# A nanobody against a Streptomyces ArsR family regulator

The target is an ArsR family transcriptional regulator from Streptomyces.

Target sequence: MAPASVATAGADAAQAGCSHTDTVARFFRALSDPTRLMLLEFILRGERTSAECVEHAGISQPRVSVHLSCLVDCGYVTARRDGKKLRYSVGDRRVADLVVLARALAADNASALDCCPRIPGTGSRDDAPAHPAP

Starting nanobody, numbered sequentially along the chain: EVQLVESGGGLVQPGGSLRLSCAASDYSLSDFIVGWYRQAPGKGREFVAAILYLGTTLYADSVKGRFTISRDNSKNTVYLQMNSLRAEDTAVYYCAAARFLGPDMDYWGQGTQVTVSS

Predicted starting complex, target first:
Amino acid sequence: MAPASVATAGADAAQAGCSHTDTVARFFRALSDPTRLMLLEFILRGERTSAECVEHAGISQPRVSVHLSCLVDCGYVTARRDGKKLRYSVGDRRVADLVVLARALAADNASALDCCPRIPGTGSRDDAPAHPAP
Amino acid sequence: EVQLVESGGGLVQPGGSLRLSCAASDYSLSDFIVGWYRQAPGKGREFVAAILYLGTTLYADSVKGRFTISRDNSKNTVYLQMNSLRAEDTAVYYCAAARFLGPDMDYWGQGTQVTVSS
């Protein structure tokens, strides 16, 4: 862990790691990418291979691999080895509840969220396909 | 295969109460999100209530404050307590279960008729 006294305000947000608020903020930030959220929802409906995730997402395999690694590292999904394949599933049912509640709350506020000038769309940075969209 | 059996429907006067039950065999309902849906004649099926894995409840606006969903894991049963019933609550009520709440639930019961009539 980097020393807290060396970190600036922005670096503290990115590098602190030990702050309870920062940890929770990072947890939610993992879901702020529309492609990663779509993949999580796809896996919530059933166990998936990386190939199935690539087909579903319609972006390059390396881009999908980064999203899946993030979901695993942040605790949203688990991976199991099945021969040469990895299969992804959600092992903690609290993740399903979290996503359902987020969808319900977002639906209640859809007009405000879709037009909110203070929270710009997050997908433009990570959602640009490495390949032409299917 | 999860089989869901609803019970508790019937004829009731406006302002009355009914309690619907949804029981499962072979599988624990605590392994699923469980919901109640209803379908009036000539209309589409609509969401009524759901109980999530940790016990959080969701309700359609039309039933909030009148209906209560609950789960008794010892009886492997989910209930829908319906109070202050109105004529517009007349419908076939379906229990449904799924690993994740979505437009199509994985398993559906056969339905139980609720009729609110003076």

Every structure and every effect on binding described here comes from computation, not from experiment.

## Aromatic side chains in CDR2 and CDR3

The first variant swaps the binder's Tyr53 to Leu and Gly102 to Pro; predicted binding is diminished. In the starting design, Tyr53 in CDR2 lies against the target's Arg93, Ala96 and Asp97, with a backbone hydrogen bond to Asp97, while Gly102 in CDR3 only grazes the target's Arg103. The variant cannot be placed reliably on the target, and this comparison does not separate the two swaps.

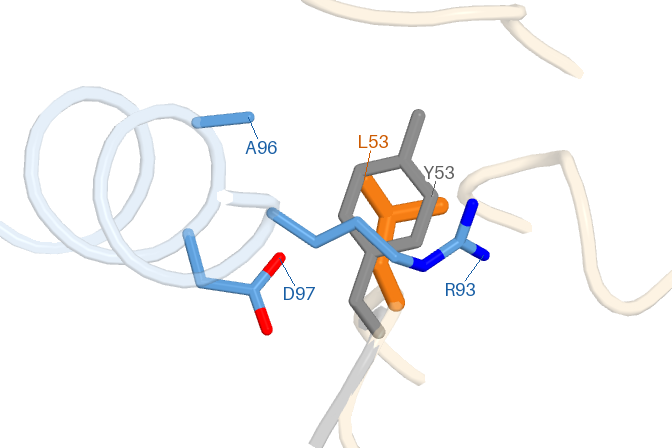
Tyr53 to Leu, with the old side chain in gray, the new one in orange and the target's Arg93, Ala96 and Asp97 in blue. Here and below, any dashes link polar atoms that lie close in one sampled model; only those that persist from model to model count as bonds in the text.

Swapping the binder's Phe100 to Tyr reads as a large loss in predicted affinity. This CDR3 ring nestles among the target's Leu44, Arg45, Ala96, Val99, Val100 and Arg103, a largely nonpolar patch flanked by arginines. Tyrosine adds only a hydroxyl, and with no dependable model of the complex, the contacts do not explain so steep a fall.

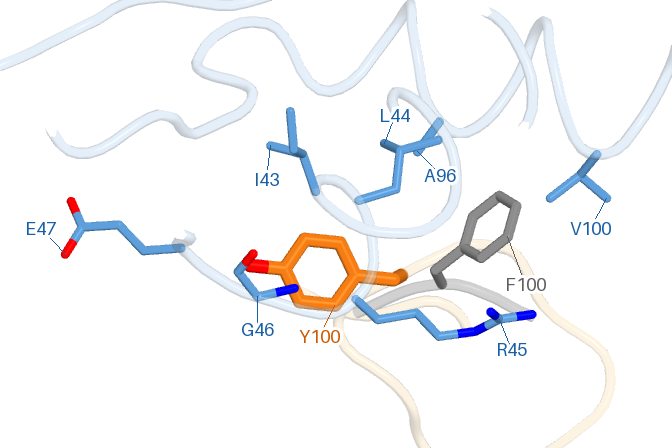
Phe100 to Tyr, superimposed on the earlier design's pose, near the target's Leu44, Arg45, Ala96 and Val100.

Tyr53 to Leu, this time alone, is expected to make a worse binder. Leucine keeps the backbone hydrogen bond to the target's Asp97 and still meets Arg93, but no longer rests against Ala96 or Asp97. The binder's Phe100 also loses touch with the target's Ala96. A broad, flat ring probably covers this stretch of helix better than a shorter, branched side chain.

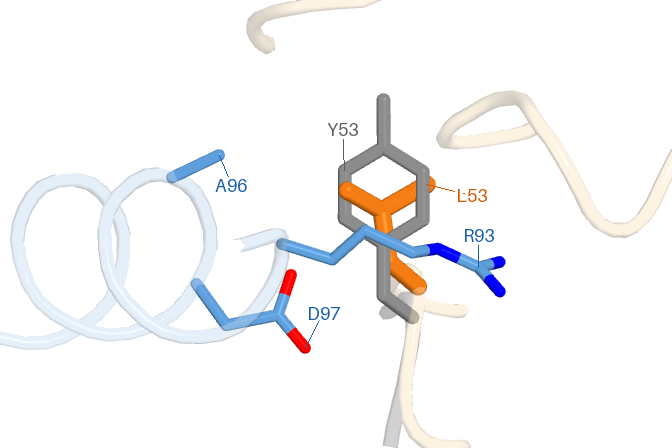
Tyr53 to Leu beside the target's Arg93, Ala96 and Asp97.

Changing the binder's Ile33 to Arg and Phe100 to Leu greatly weakens computed affinity. Ile33, in CDR1, had only marginal contact with the target's Asp97 and Val100. The variant puts a long, charged side chain there while removing the CDR3 ring, and no trustworthy binding arrangement emerges. Either swap, or both, could be responsible.

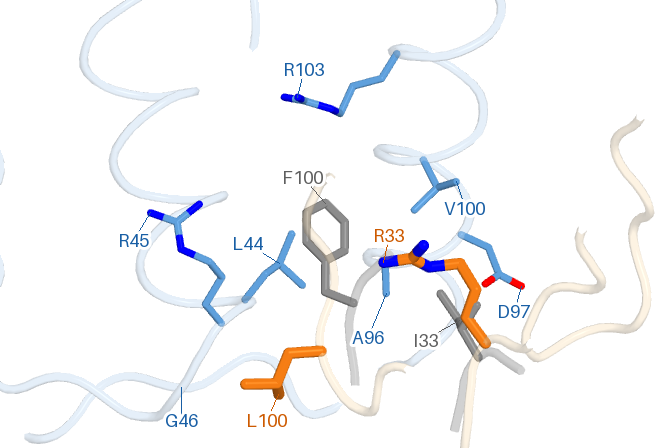
Phe100 to Leu and Ile33 to Arg, with the target's Leu44, Arg45, Asp97, Val100 and Arg103.

The next variant takes the binder's Tyr53 to Ile and Leu58 to Ile; modelled binding is reduced. Leu58, in CDR2, only brushes the target's Val100 and Leu101, and the variant's position on the target is uncertain. Loss of the ring at 53 is a plausible cause, given the leucine result, but the swap at 58 may contribute.

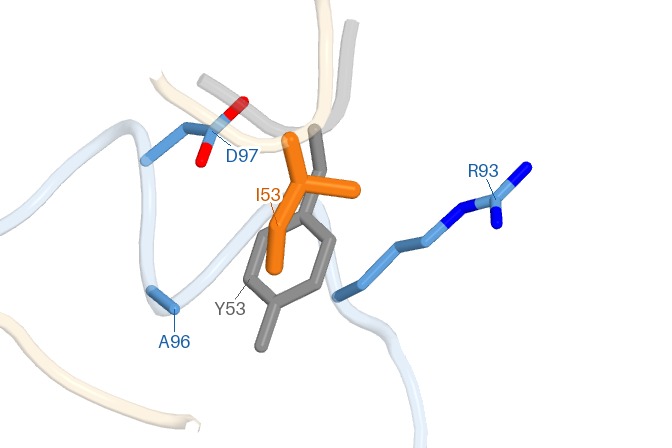
Tyr53 to Ile, facing the target's Arg93, Ala96 and Asp97.

For the binder's Tyr53 to Asp, the prediction is a large loss in affinity. No convincing complex is obtained, so the explanation is an inference: aspartate gives up the ring's packing surface and would bring a negative charge near the target's Asp97. The starting nanobody remains the best design so far.

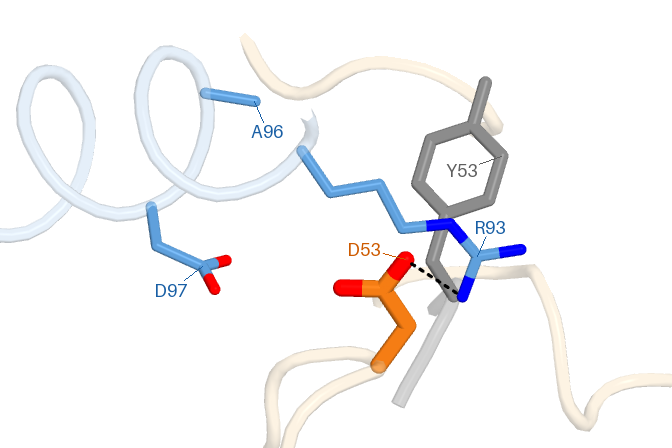
Tyr53 to Asp, with Arg93, Ala96 and Asp97 of the target.

## Nonpolar surfaces around the target's Leu101 and Leu44

Thr56 to Phe, in CDR2, is predicted to give a better binder. Both side chains touch the target's Leu101, but a phenyl ring probably offers that leucine more nonpolar surface than small, polar threonine does. In CDR3, the binder's Asp104 also gains a backbone hydrogen bond to the target's Arg45, so the benefit may not be wholly local. Phe56 is carried forward.

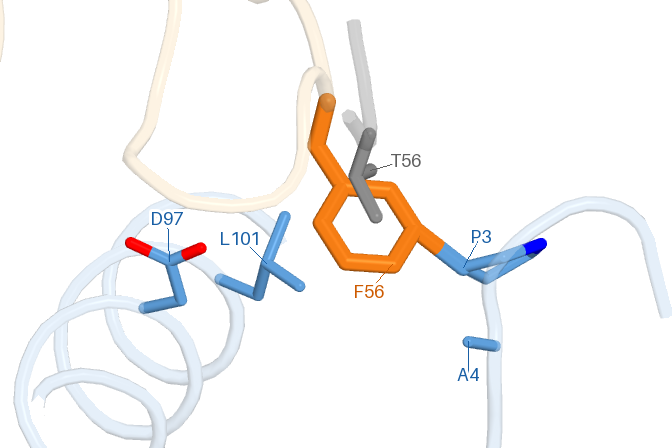
Thr56 to Phe among the target's Pro3, Ala4, Asp97 and Leu101.

With Phe56 in place, swapping the binder's Phe100 to Tyr leaves predicted affinity about as it is. In this background Phe100 also reaches the target's Glu41. Tyrosine adds a hydrogen bond to that glutamate and keeps most of the packing, but loses contact with the target's Ala96 and Arg103, so gain and loss may cancel. The contacts do not reveal why the same swap cost so much in the starting design. The best design so far keeps Phe100.

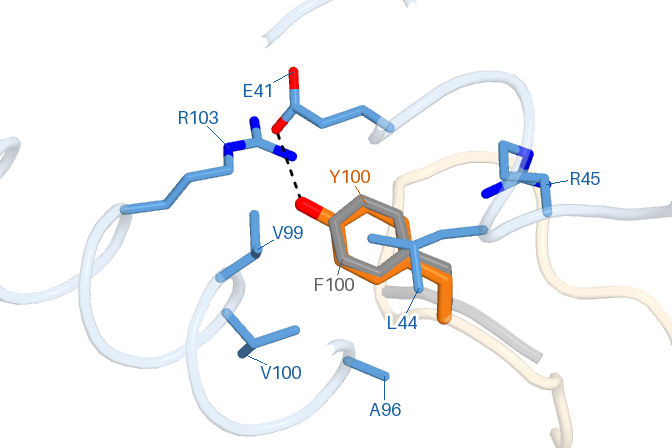
Phe100 to Tyr, surrounded by the target's Glu41, Leu44, Arg45, Ala96, Val99, Val100 and Arg103.

Another variant changes the binder's Phe56 to Leu; computed binding is diminished. Leucine still touches the target's Leu101, so the contact partner alone does not account for the difference. Since phenylalanine outperforms both threonine and leucine, the size or flatness of its ring seems to matter beyond simple hydrophobicity. Phe56 stays.

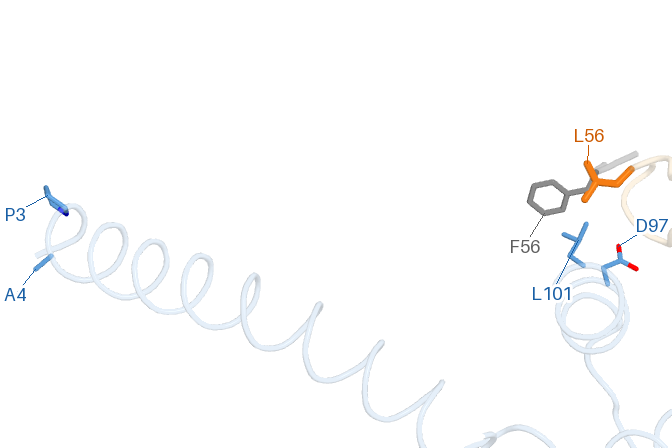
Phe56 to Leu near the target's Pro3, Ala4, Asp97 and Leu101.

## The charged stretch from the target's Arg93 to Asp97

The binder's Leu54 to Glu, in CDR2, reads as a gain in predicted affinity. Like leucine, glutamate lies along the target's Arg94 and makes a backbone hydrogen bond to Asp97. Its negative charge sits close to that same aspartate, which would ordinarily be unfavorable. Attraction to the target's nearby Arg93 and Arg94 may outweigh the repulsion, although Glu54 forms no salt bridge in this model. Glu54 joins Phe56 in the best design so far.

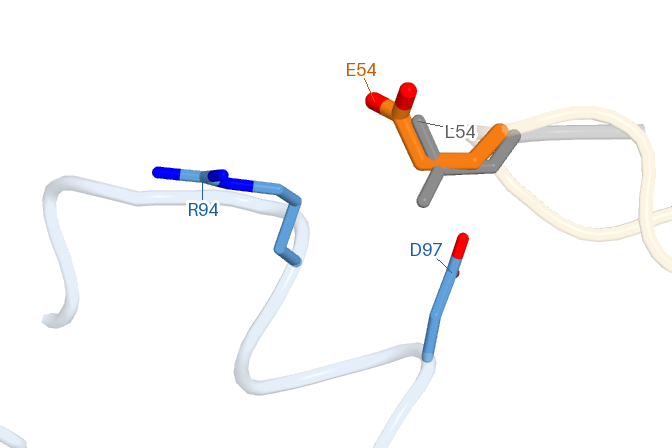
Leu54 to Glu beside the target's Arg94 and Asp97.

Tyr53 to Leu, now next to Glu54, is expected to yield a worse binder. Leucine contacts the target's Arg93 and makes backbone hydrogen bonds to both Arg93 and Asp97. The binder's Glu54 even gains a salt bridge to that arginine and escapes its close approach to the aspartate. Yet the ring's packing against the target's Ala96 and Asp97 is lost again, and the improved polar contacts apparently cannot replace it.

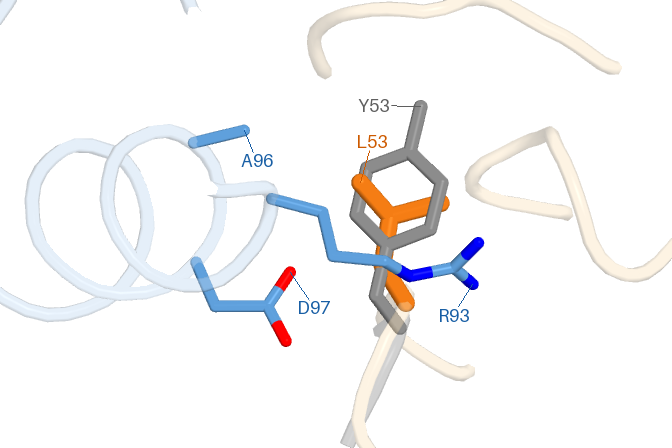
Tyr53 to Leu, shown with the target's Arg93, Ala96 and Asp97.

## The helical face around the target's Val100

Swapping the binder's Phe100 to Val weakens modelled affinity. Valine reaches the target's Leu44 and Arg45 but not Glu41, Ala96, Val99, Val100 or Arg103. The binder's Leu101 also loses its backbone hydrogen bond to the target's Arg103. Although nonpolar, valine appears too short to span the two helical segments that the ring touches.

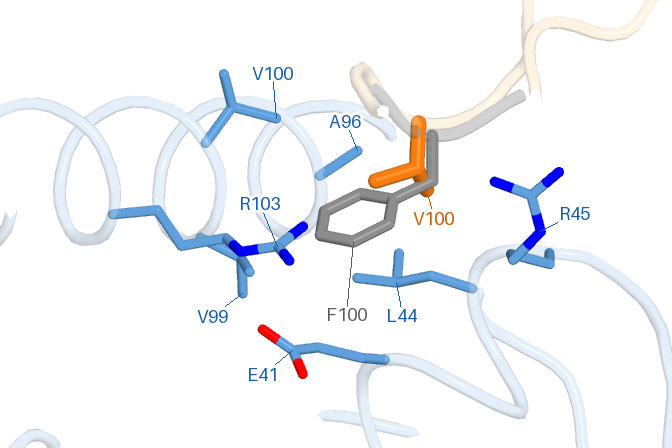
Phe100 to Val, with the target's Glu41, Leu44, Arg45, Ala96, Val99, Val100 and Arg103.

A further variant takes the binder's Leu52 to Phe; predicted binding is sharply diminished. Leu52, in CDR2, fits against the target's Asp97, Val100 and Leu101, whereas the variant has no well-defined placement. The leucine probably occupies a snug space that cannot accept a larger, rigid ring. A swap to phenylalanine can thus have opposite effects at positions 52 and 56, though both face the same target leucine.

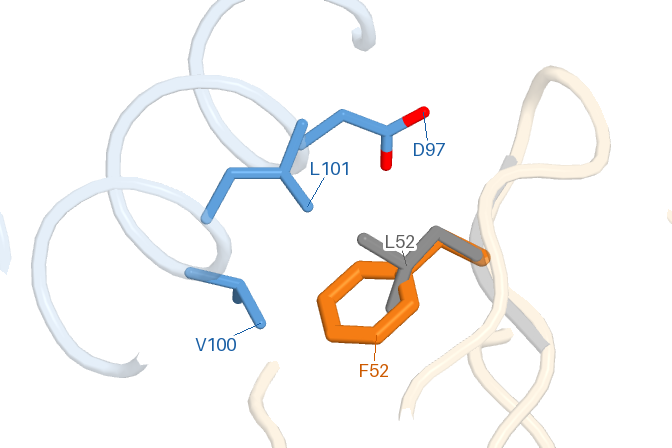
Leu52 to Phe, overlaid on the earlier design's pose, with the target's Asp97, Val100 and Leu101.

For the binder's Phe100 to Ser, the expectation is a loss in affinity. Of the ring's partners on the target, serine retains only Leu44. A new salt bridge joins the binder's Asp106 to the target's Arg45, but it seems insufficient to make up for the nonpolar packing lost. The best design so far is unchanged.

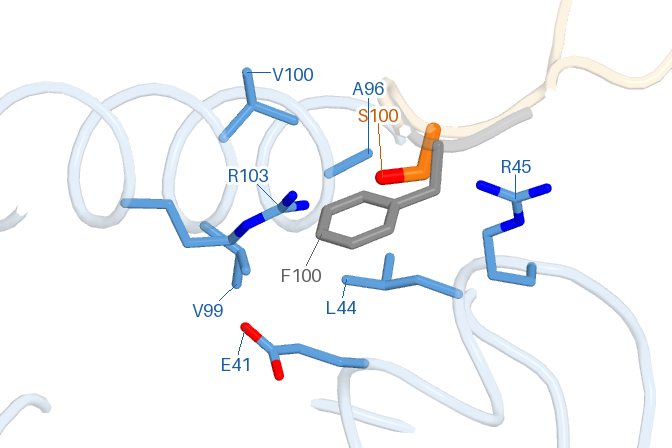
Phe100 to Ser amid the target's Glu41, Leu44, Arg45, Ala96, Val99, Val100 and Arg103.

Phe100 to Tyr together with Gly102 to Tyr is predicted to make a better binder. Tyr100 hydrogen-bonds to the target's Glu41 and keeps the old ring's partners except Arg103. Where glycine scarcely reached the target, Tyr102 lies against its Val100 and Arg103 and makes a backbone hydrogen bond to its Arg45. That arginine also gains packing from the binder's Pro103 and a salt bridge from Asp106, while the binder's Leu101 loses its backbone hydrogen bond to the target's Arg103.

The second ring may cover what the first leaves exposed. Tyr102 is never tested alone, however, and the neutral result for Tyr100 predates Glu54, so the gain belongs to the pair. Both swaps are kept.

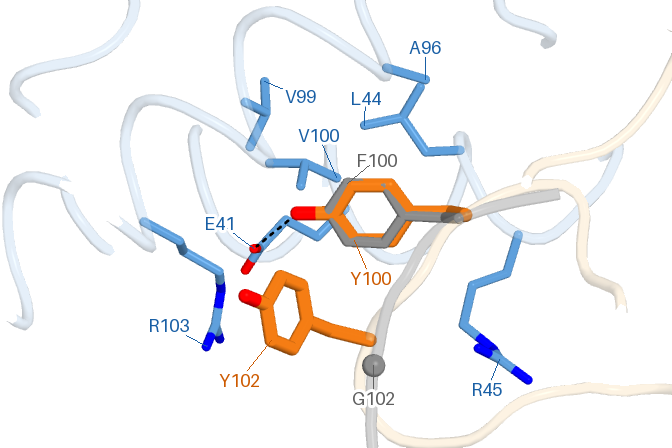
Phe100 to Tyr and Gly102 to Tyr, with the target's Glu41, Leu44, Arg45, Ala96, Val99, Val100 and Arg103.

## The interface as a whole

The best design overall carries Leu54 to Glu, Thr56 to Phe, Phe100 to Tyr and Gly102 to Tyr. It is predicted to bind far better than the starting nanobody, and its interface is modelled with confidence.

Final sequence: EVQLVESGGGLVQPGGSLRLSCAASDYSLSDFIVGWYRQAPGKGREFVAAILYEGFTLYADSVKGRFTISRDNSKNTVYLQMNSLRAEDTAVYYCAAARYLYPDMDYWGQGTQVTVSS

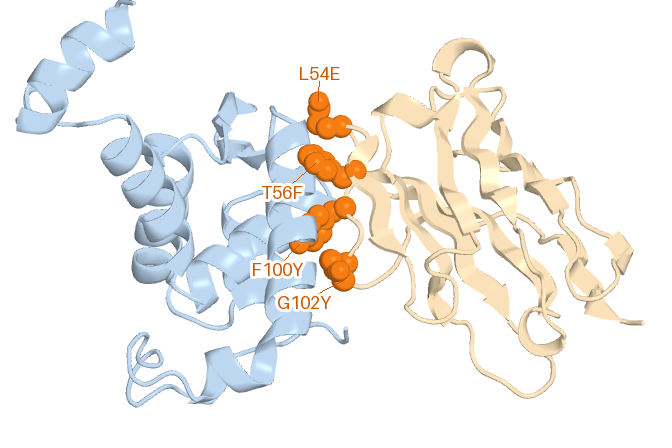
The whole final complex, with the target in pale blue, the binder in pale orange and the side chains that differ from the start as orange spheres.

The predictions favor a binder that lays aromatic rings across the target's helices from both CDR2 and CDR3. In CDR2, they favor tyrosine at 53 over the target's Arg93, Ala96 and Asp97, phenylalanine at 56 against the target's Leu101, and the more compact leucine at 52. Glutamate is preferred to leucine at 54, beside the target's Arg94, while the binder's unchanged Asp31 pairs with the target's Arg93.

In CDR3, they favor a ring at 100 that spans from the target's Leu44 to its Val100. Tyrosine there does best in combination with Tyr102, when the loop also engages the target's Glu41 and Arg45 through polar contacts.

The predictions argue against aliphatic or acidic replacements at 53, small side chains at 100, a retreat from the ring at 56 and the added bulk of phenylalanine at 52. In these variants a new salt bridge does not compensate for a lost ring, and the effect of a swap in one background is an uncertain guide to its effect in another.